Side-chain requirements for a nanobody against a gamma-butyrobetaine hydroxylase-like domain

A site built largely from β-strands poses a mixed chemical problem. A binder must satisfy exposed backbone groups, cover nonpolar side chains and accommodate nearby charges, all in a single pose. The gamma-butyrobetaine hydroxylase-like N-terminal domain-containing protein from Pseudomonadota presents such a surface, and a series of nanobody (VHH) mutants is compared against it here. All structures and binding effects are predictions, and none has been measured.

The target sequence is: MSALPRAVTVHGASRLLRIEWDDDTESSLPHALLRARCRCAFCTKAARAGAPPQDCSEVALTEAHVMAGTGLNLVFSDGHRRGIYPWAYLRELGAPREAGEVVS

The starting nanobody sequence is: DVQLVESGGGLVQAGGSLRLSCAASGFTSDDYTMYWGRQAPGKGREWVSGISSGIGTKAYASSVKGRFTISRDNAKNTLYLQMNNLKPEDTALYYCAKGDDDRYGDDSYWGQGTQVTVSS

Structure prediction before any mutation:
Amino acid sequence: MSALPRAVTVHGASRLLRIEWDDDTESSLPHALLRARCRCAFCTKAARAGAPPQDCSEVALTEAHVMAGTGLNLVFSDGHRRGIYPWAYLRELGAPREAGEVVS
Amino acid sequence: DVQLVESGGGLVQAGGSLRLSCAASGFTSDDYTMYWGRQAPGKGREWVSGISSGIGTKAYASSVKGRFTISRDNAKNTLYLQMNNLKPEDTALYYCAKGDDDRYGDDSYWGQGTQVTVSS
Repeated sequence: MSALPRAVTVHGASRLLRIEWDDDTESSLPHALLRARCRCAFCTKAARAGAPPQDCSEVALTEAHVMAGTGLNLVFSDGHRRGIYPWAYLRELGAPREAGEVVS
Repeated sequence: DVQLVESGGGLVQAGGSLRLSCAASGFTSDDYTMYWGRQAPGKGREWVSGISSGIGTKAYASSVKGRFTISRDNAKNTLYLQMNNLKPEDTALYYCAKGDDDRYGDDSYWGQGTQVTVSS
């Protein structure tokens, strides 16, 4: 069973999106990475044409809208706001740090 | 037919608390993502916090995390924002919004807002 999100925090100063998962792990995702990896129709078309977003280092995440078990709709400071990020995709982009894993 | 009515704003001293309410009608609030935004005088709109449909996953801007708590009462079809340890920079018109499956924040329905003024 895939872990479900428990909480989401947008950190403007450190430029991190923090997701706490219900399996007691968390992900920290840089805003620039999220912008660069957007899968909306416009970004997908651009990437297939060999012109992915180039200058993401100054882009900040300004809003995070949680969608009914689907994932996040993310709004960025460059005006980009159509991207949907499924929870599984977010976990893959920001490998969760396992909070209680014990190797016996 | 969709209507959002905010209330609970007022004048409060720094360090104080307020609870904002957003009464929804014309739709079931639990079926949608709901969120709070604010606009300070002379500033652009700022997203503050959101809550998902169903299980109610919460999101916050870090500037309010730990001080503000979003919640929903499905029996009353009402969204809340508990604001603690208020600061002068929290002074703004606060409004709630109904999200859609369409990914446009600007296509959301917005309430008229309730004024929060925090004096030093």

Numbering is sequential along each chain and follows no antibody scheme. In the starting model, binder K58, Y60 and S62 pair their backbone with the target strand at V8 and V10. Framework W47 lies against target V10, E63 and A64, and framework K65 forms a salt bridge with target E20. Binder T33, S52 and T57 gather around target V66, binder Y35 meets target H65, and CDR3 reaches target R81. Each mutant is made from and compared with the parent sequence, meaning the best design up to that point.

The S108E mutant is predicted to bind the target far better than the starting design. In CDR3, serine makes no lasting target contact, while glutamate just grazes target R81, and binder D106 loses its salt bridge to that arginine. Extra negative charge may suit the basic loop containing target R81 and R82, but the contacts alone do not explain so large a gain. S108E is carried forward.

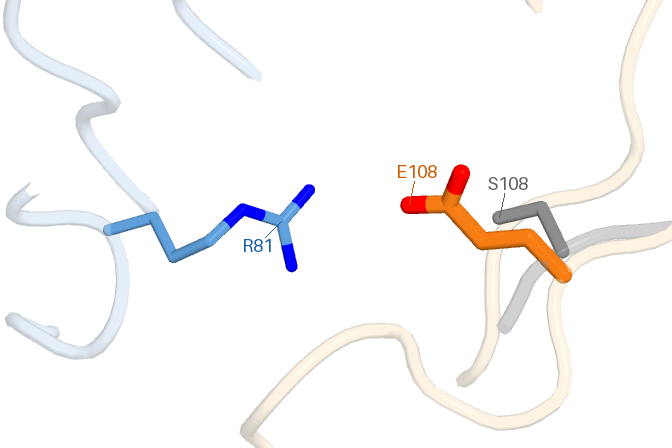
S108E is shown with target R81, with the old side chain in gray, the new one in orange and the target in blue. Here and below, any dashes link polar atoms that lie close in one sampled model; the text goes by what most predictions agree on, which may be fewer bonds.

The binder bearing D30S/T33A falls far below the parent sequence in predicted binding. Position 30 of CDR1 has no persistent contact with either side chain. Binder T33, however, hydrogen-bonds to the backbone of target V66, whereas alanine only brushes that residue. The missing hydroxyl is the likelier cause, although the two swaps are not tested apart.

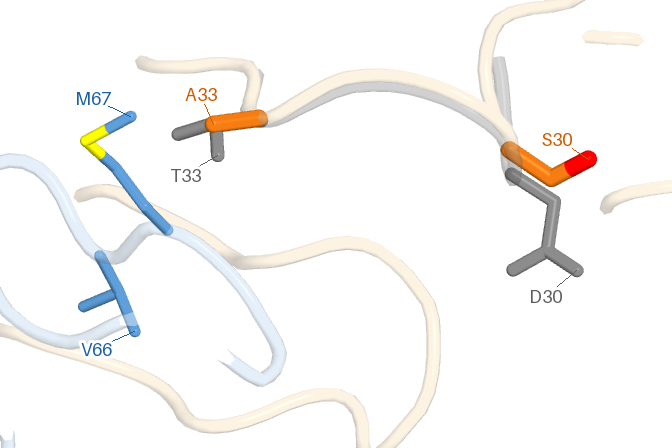
D30S/T33A is shown with target V66 and M67.

Once T33P/K58T is in the sequence, predicted affinity is lower. Proline at binder position 33 also gives up the hydrogen bond to target V66. Threonine at 58 keeps the backbone pairing with target V8, and binder K65 is no longer close to the like charge of target R18. Any relief from that separation seems insufficient, and the lost hydrogen bond is again a plausible cost.

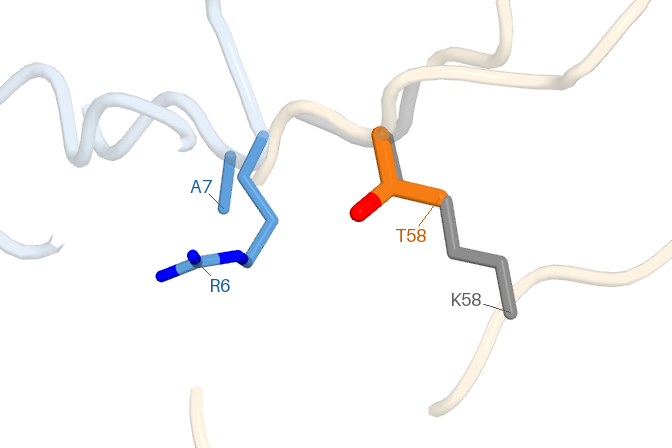
The K58T swap is shown beside target R6 and A7.

The Y35E mutant is modelled as binding far worse. Binder Y35 rests against target H65, and glutamate keeps this contact while adding a hydrogen bond. Binder T57 also gains a hydrogen bond to the backbone of target P5. These additions do not account for the decline, which may reflect the price of stripping water from a carboxylate at the interface.

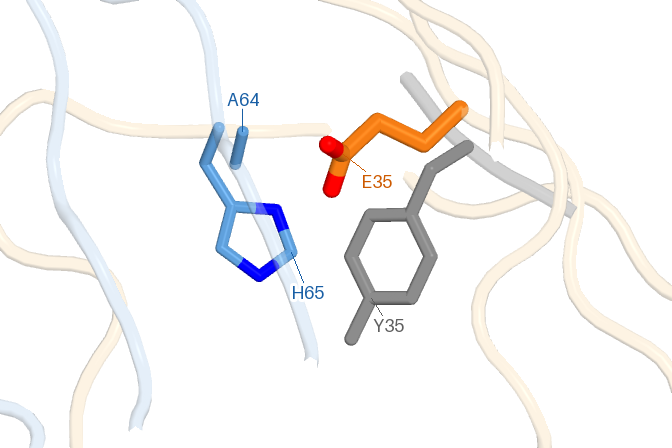
Y35E is shown with target A64 and H65.

The binder bearing T33N/S52T is predicted to underperform the parent sequence by a wide margin. Both original residues engage target V66, T33 through its hydrogen bond and S52 through packing. Asparagine repositions the polar group and threonine adds a branch, so either could disturb the fit. The mutant cannot be placed reliably on the target, leaving its contacts unknown.

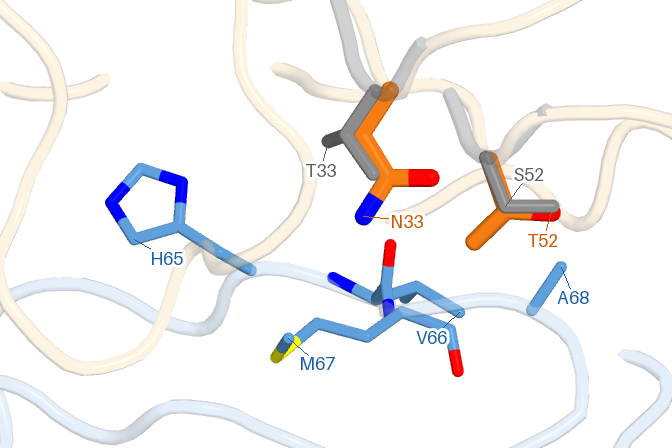
T33N/S52T is overlaid on the parent pose, with target H65, V66, M67 and A68.

With T57E/G105D in the sequence, computed affinity is much lower. In the parent, binder T57 lies against target P5 and V66, and binder G105 lightly touches target R81. No dependable pose emerges for the mutant. A charge at 57 would plausibly suit its nonpolar neighbours poorly, while replacing glycine could restrict the shape of CDR3.

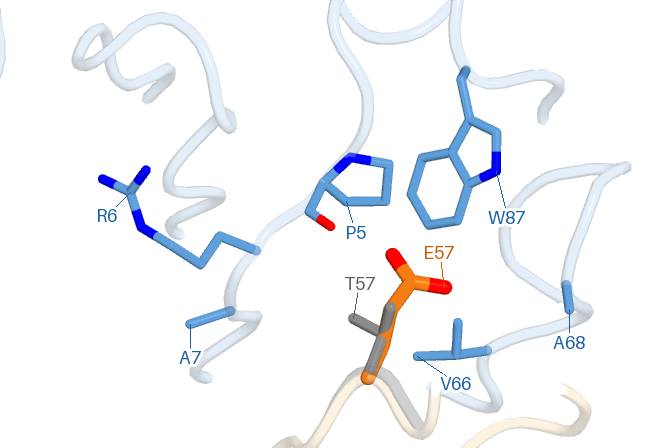
T57E is overlaid on the parent pose among target P5, R6, A7, V66, A68 and W87.

The S52V/Y104W mutant is expected to bind far worse. Binder S52 normally sits against target V66, while binder Y104 contacts target R82 and makes a backbone hydrogen bond with target R81. Branching at 52 or a larger ring at 104 might interfere, but the modelled complex is too uncertain to distinguish these possibilities.

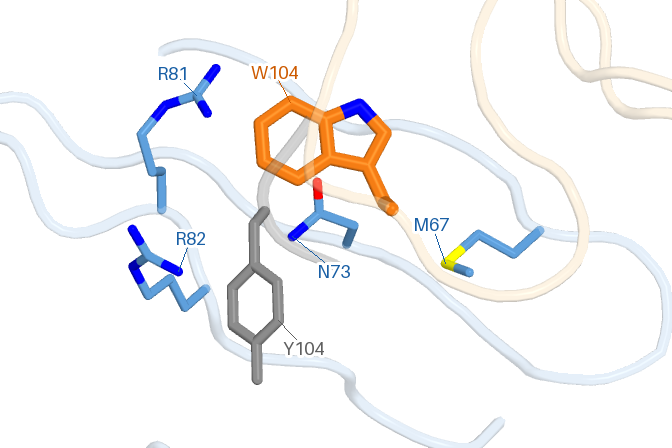
Y104W is superimposed on the parent pose, with target M67, N73, R81 and R82.

The binder bearing A59W does far worse than the parent sequence in the predictions. The methyl group of binder A59 fits against target V8, and the residues on either side pair with the target backbone. The mutant has no well-defined pose. Since this is a single swap, a reasonable inference is that an indole ring cannot fit without forcing the paired strands apart.

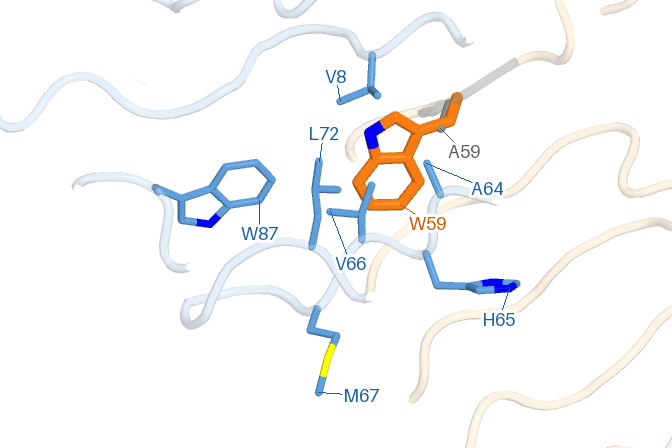
A59W is overlaid on the parent pose among target V8, A64, H65, V66, M67, L72 and W87.

Once S53G/K58S is introduced, affinity is predicted to drop. Binder position 53 retains its glancing contact with target A68, and position 58 retains its backbone hydrogen bond with target V8. The contacts therefore offer no explanation, although glycine might make CDR2 more flexible and more costly to order.

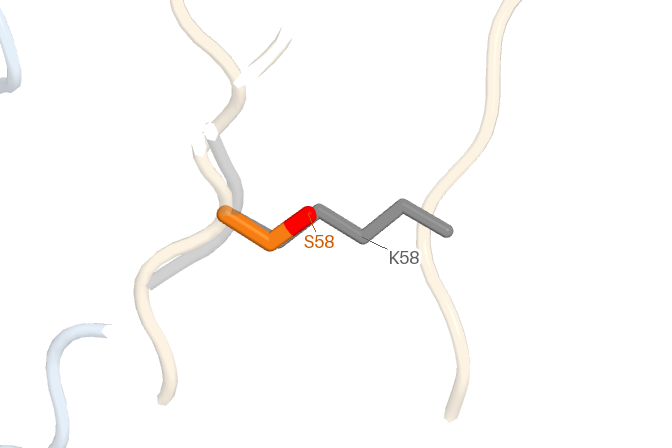
K58S is shown with no target residue near enough to be drawn.

The A59Y mutant is computed to bind far worse. As with tryptophan, replacing the small alanine that meets target V8 leaves no trustworthy pose. Two aromatic swaps now point to limited room at binder position 59, though neither reveals whether a side chain of intermediate size would fit.

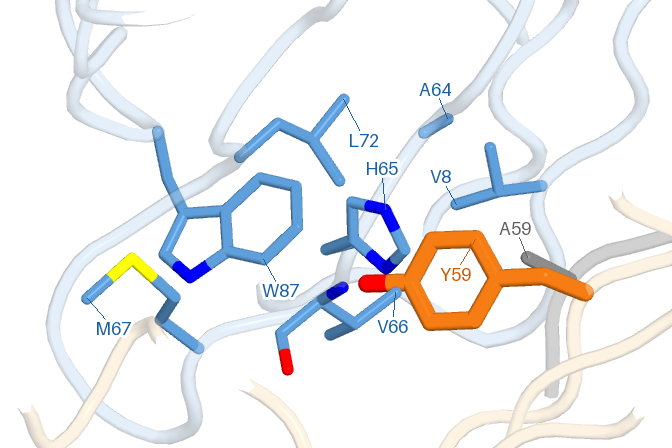
A59Y is overlaid on the parent pose among target V8, A64, H65, V66, M67, L72 and W87.

The binder bearing Y104N is predicted to perform much like the parent sequence. Asparagine only skims target R82, against which tyrosine packs, and the backbone hydrogen bond with target R81 disappears. The aromatic ring thus seems dispensable in this background. The swap is not carried forward, and the parent sequence still differs from the start by S108E alone.

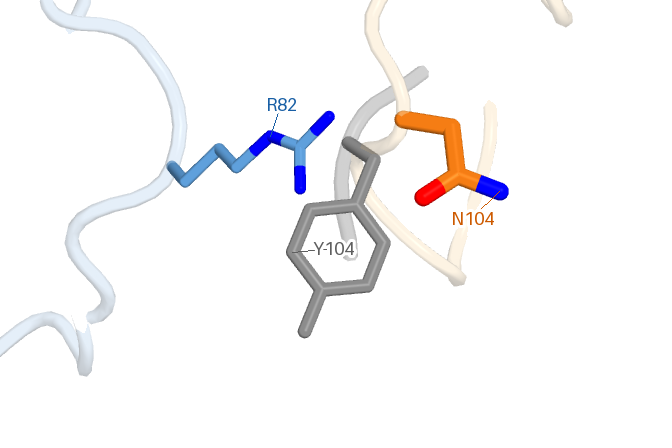
Y104N is shown beside target R82.

With T57S/Y104A in place, expected affinity is far lower. Serine removes a methyl group from the binder residue covering target P5 and V66, and alanine removes the ring beside target R82. The mutant's pose is unresolved. The tolerance of Y104N casts suspicion on position 57, but alanine is not equivalent to asparagine, and either swap may contribute.

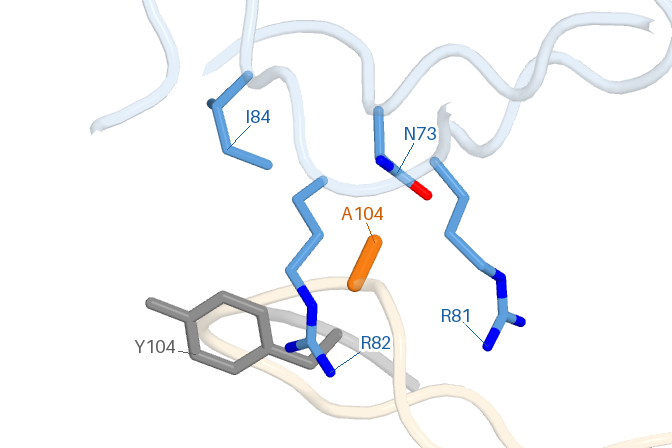
Y104A is shown with target N73, R81, R82 and I84.

The K58P/G99Y mutant is predicted to bind better. Proline preserves the backbone hydrogen bond with target V8 and adds packing against target A7. Where binder G99 has no stable contact, tyrosine reaches target H65 and N73 and hydrogen-bonds to the latter. Binder T57 also gains contact with target R6, and binder K65 is no longer near target R18. Proline may stiffen the paired segment while tyrosine fills unused space, but this comparison cannot divide the credit. Both swaps join the parent sequence.

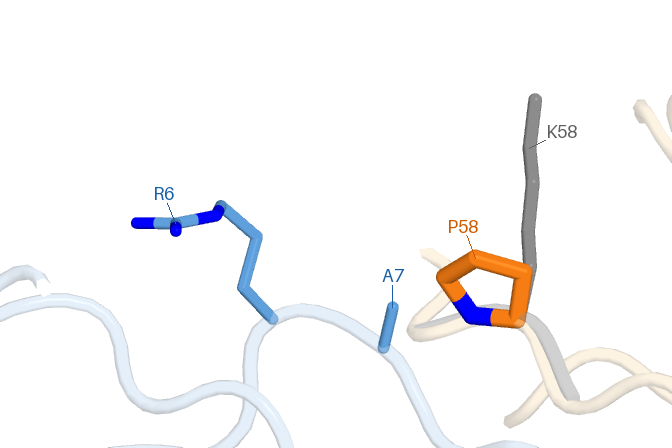
K58P is shown beside target R6 and A7.

The binder bearing T57N/P58F trails the new parent sequence by a large margin in modelled binding. Asparagine still meets target V66 but loses threonine's packing against target P5 and R6, along with its hydrogen bond to the P5 backbone. Phenylalanine keeps the pairing with target V8 yet, despite its size, loses target A7. Poorer coverage of this stretch probably underlies the decline.

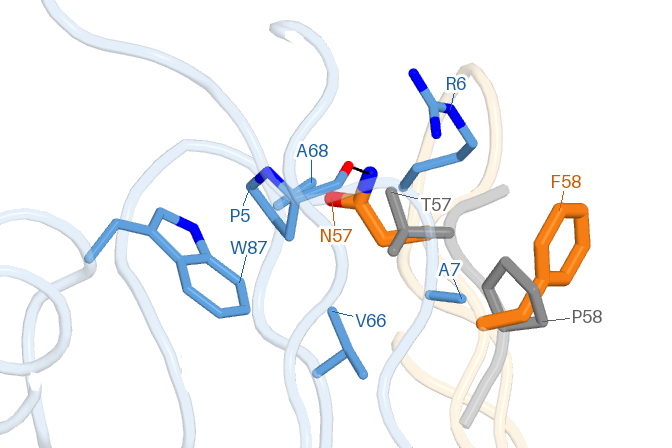
T57N/P58F is shown with target P5, R6, A7, V66, A68 and W87.

Once Y35H/T57I is in the sequence, computed affinity is higher. Histidine maintains the packing against target H65 with a smaller ring. Isoleucine stays against target P5 and V66, although the hydrogen bond to P5 and the contact with target R6 are lost, and binder Y99 now also reaches target M67. Nonpolar coverage at 57 may matter more than a hydroxyl, but neither swap is tested alone. Both are carried forward.

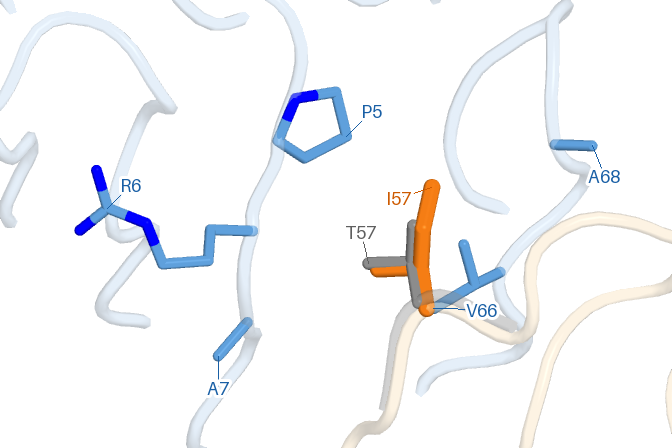
T57I is shown with target P5, R6, A7, V66 and A68.

The Y99G mutant is expected to bind worse. Returning to glycine removes the packing against target H65, M67 and N73 and the hydrogen bond to N73. Binder Y104 also loses its packing and backbone hydrogen bond with target R81. This single swap isolates a contribution from Y99, which appears both to contact the target and to support the neighbouring part of CDR3.

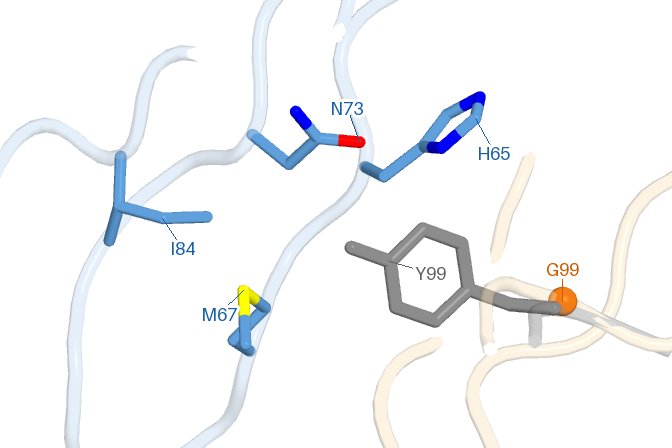
Y99G is shown with target H65, M67, N73 and I84.

The binder bearing P58R/Y99T is predicted to fall far short of the parent sequence. Arginine keeps the backbone bond with target V8 but loses target A7, and threonine retains only a faint contact with target H65. Binder Y104 again disengages from target R81, while binder E108 comes near the like charge of target E63. Losses in both loops, together with this possible repulsion, could explain the size of the drop.

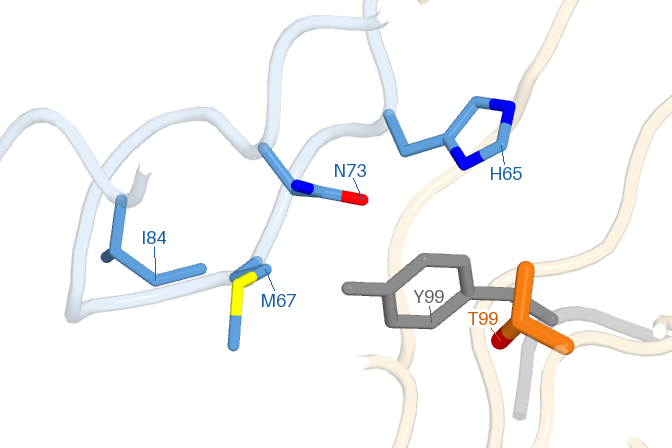
Y99T is shown with target H65, M67, N73 and I84.

With S52R/P58H in the sequence, modelled affinity is lower. Arginine keeps serine's contacts with target V66 and A68 and adds a hydrogen bond to the V66 backbone, while histidine keeps proline's contacts with target A7 and V8. Binder D106 gains salt bridges to target R81 and R82, though binder Y104 no longer packs against R81. The contacts do not readily explain the result; the loss of proline's rigidity or the cost of confining an arginine might outweigh them.

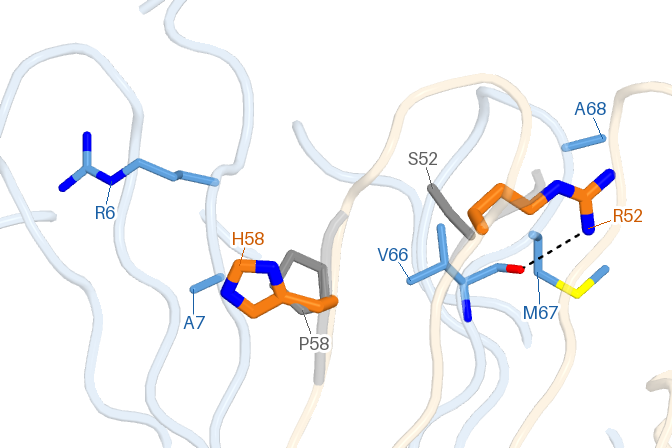
S52R/P58H is shown with target R6, A7, V66, M67 and A68.

The best design of the series carries Y35H/T57I/K58P/G99Y/S108E. It is predicted to bind far better than the starting nanobody, and its interface is modelled with confidence.

Its sequence is: DVQLVESGGGLVQAGGSLRLSCAASGFTSDDYTMHWGRQAPGKGREWVSGISSGIGIPAYASSVKGRFTISRDNAKNTLYLQMNNLKPEDTALYYCAKYDDDRYGDDEYWGQGTQVTVSS

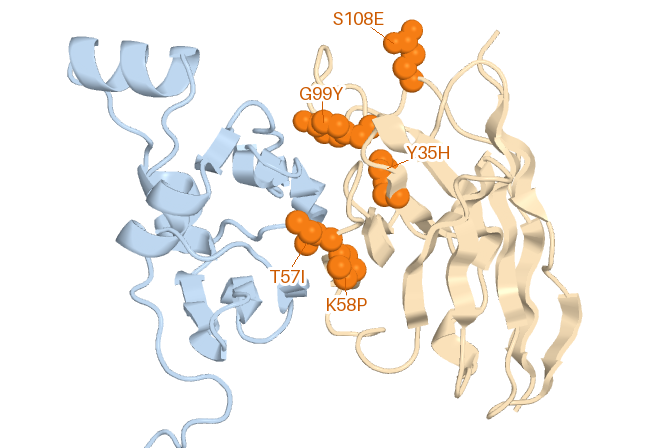
The final complex is shown with the target in pale blue, the binder in pale orange and the side chains that differ from the start as orange spheres.

Taken together, the predictions favor a binder that pairs its backbone at positions 58, 60 and 62 with target V8 and V10, supported by framework W47 and K65, which are not varied here. Around this pairing, they favor a small residue at binder position 59 and a tyrosine at 99 that spans target H65, M67 and N73. Glutamate at 108, near target R81, is strongly preferred to serine, whereas 104 accepts asparagine in the background tested. The remaining preferences rest on paired swaps and are less certain: threonine at 33 to bond with the backbone of target V66, serine at 52, isoleucine at 57 over target P5 and V66, proline at 58 against target A7, and histidine at 35 against target H65.

The predictions argue against aromatic bulk at binder position 59, glutamate at 35 and removal of the ring at 99. More tentatively, they disfavor replacing T33 or S52, or making position 57 more polar. Added hydrogen bonds and salt bridges do not by themselves ensure higher predicted affinity, and the favored designs combine intact backbone pairing with side chains that fit the surface beside it.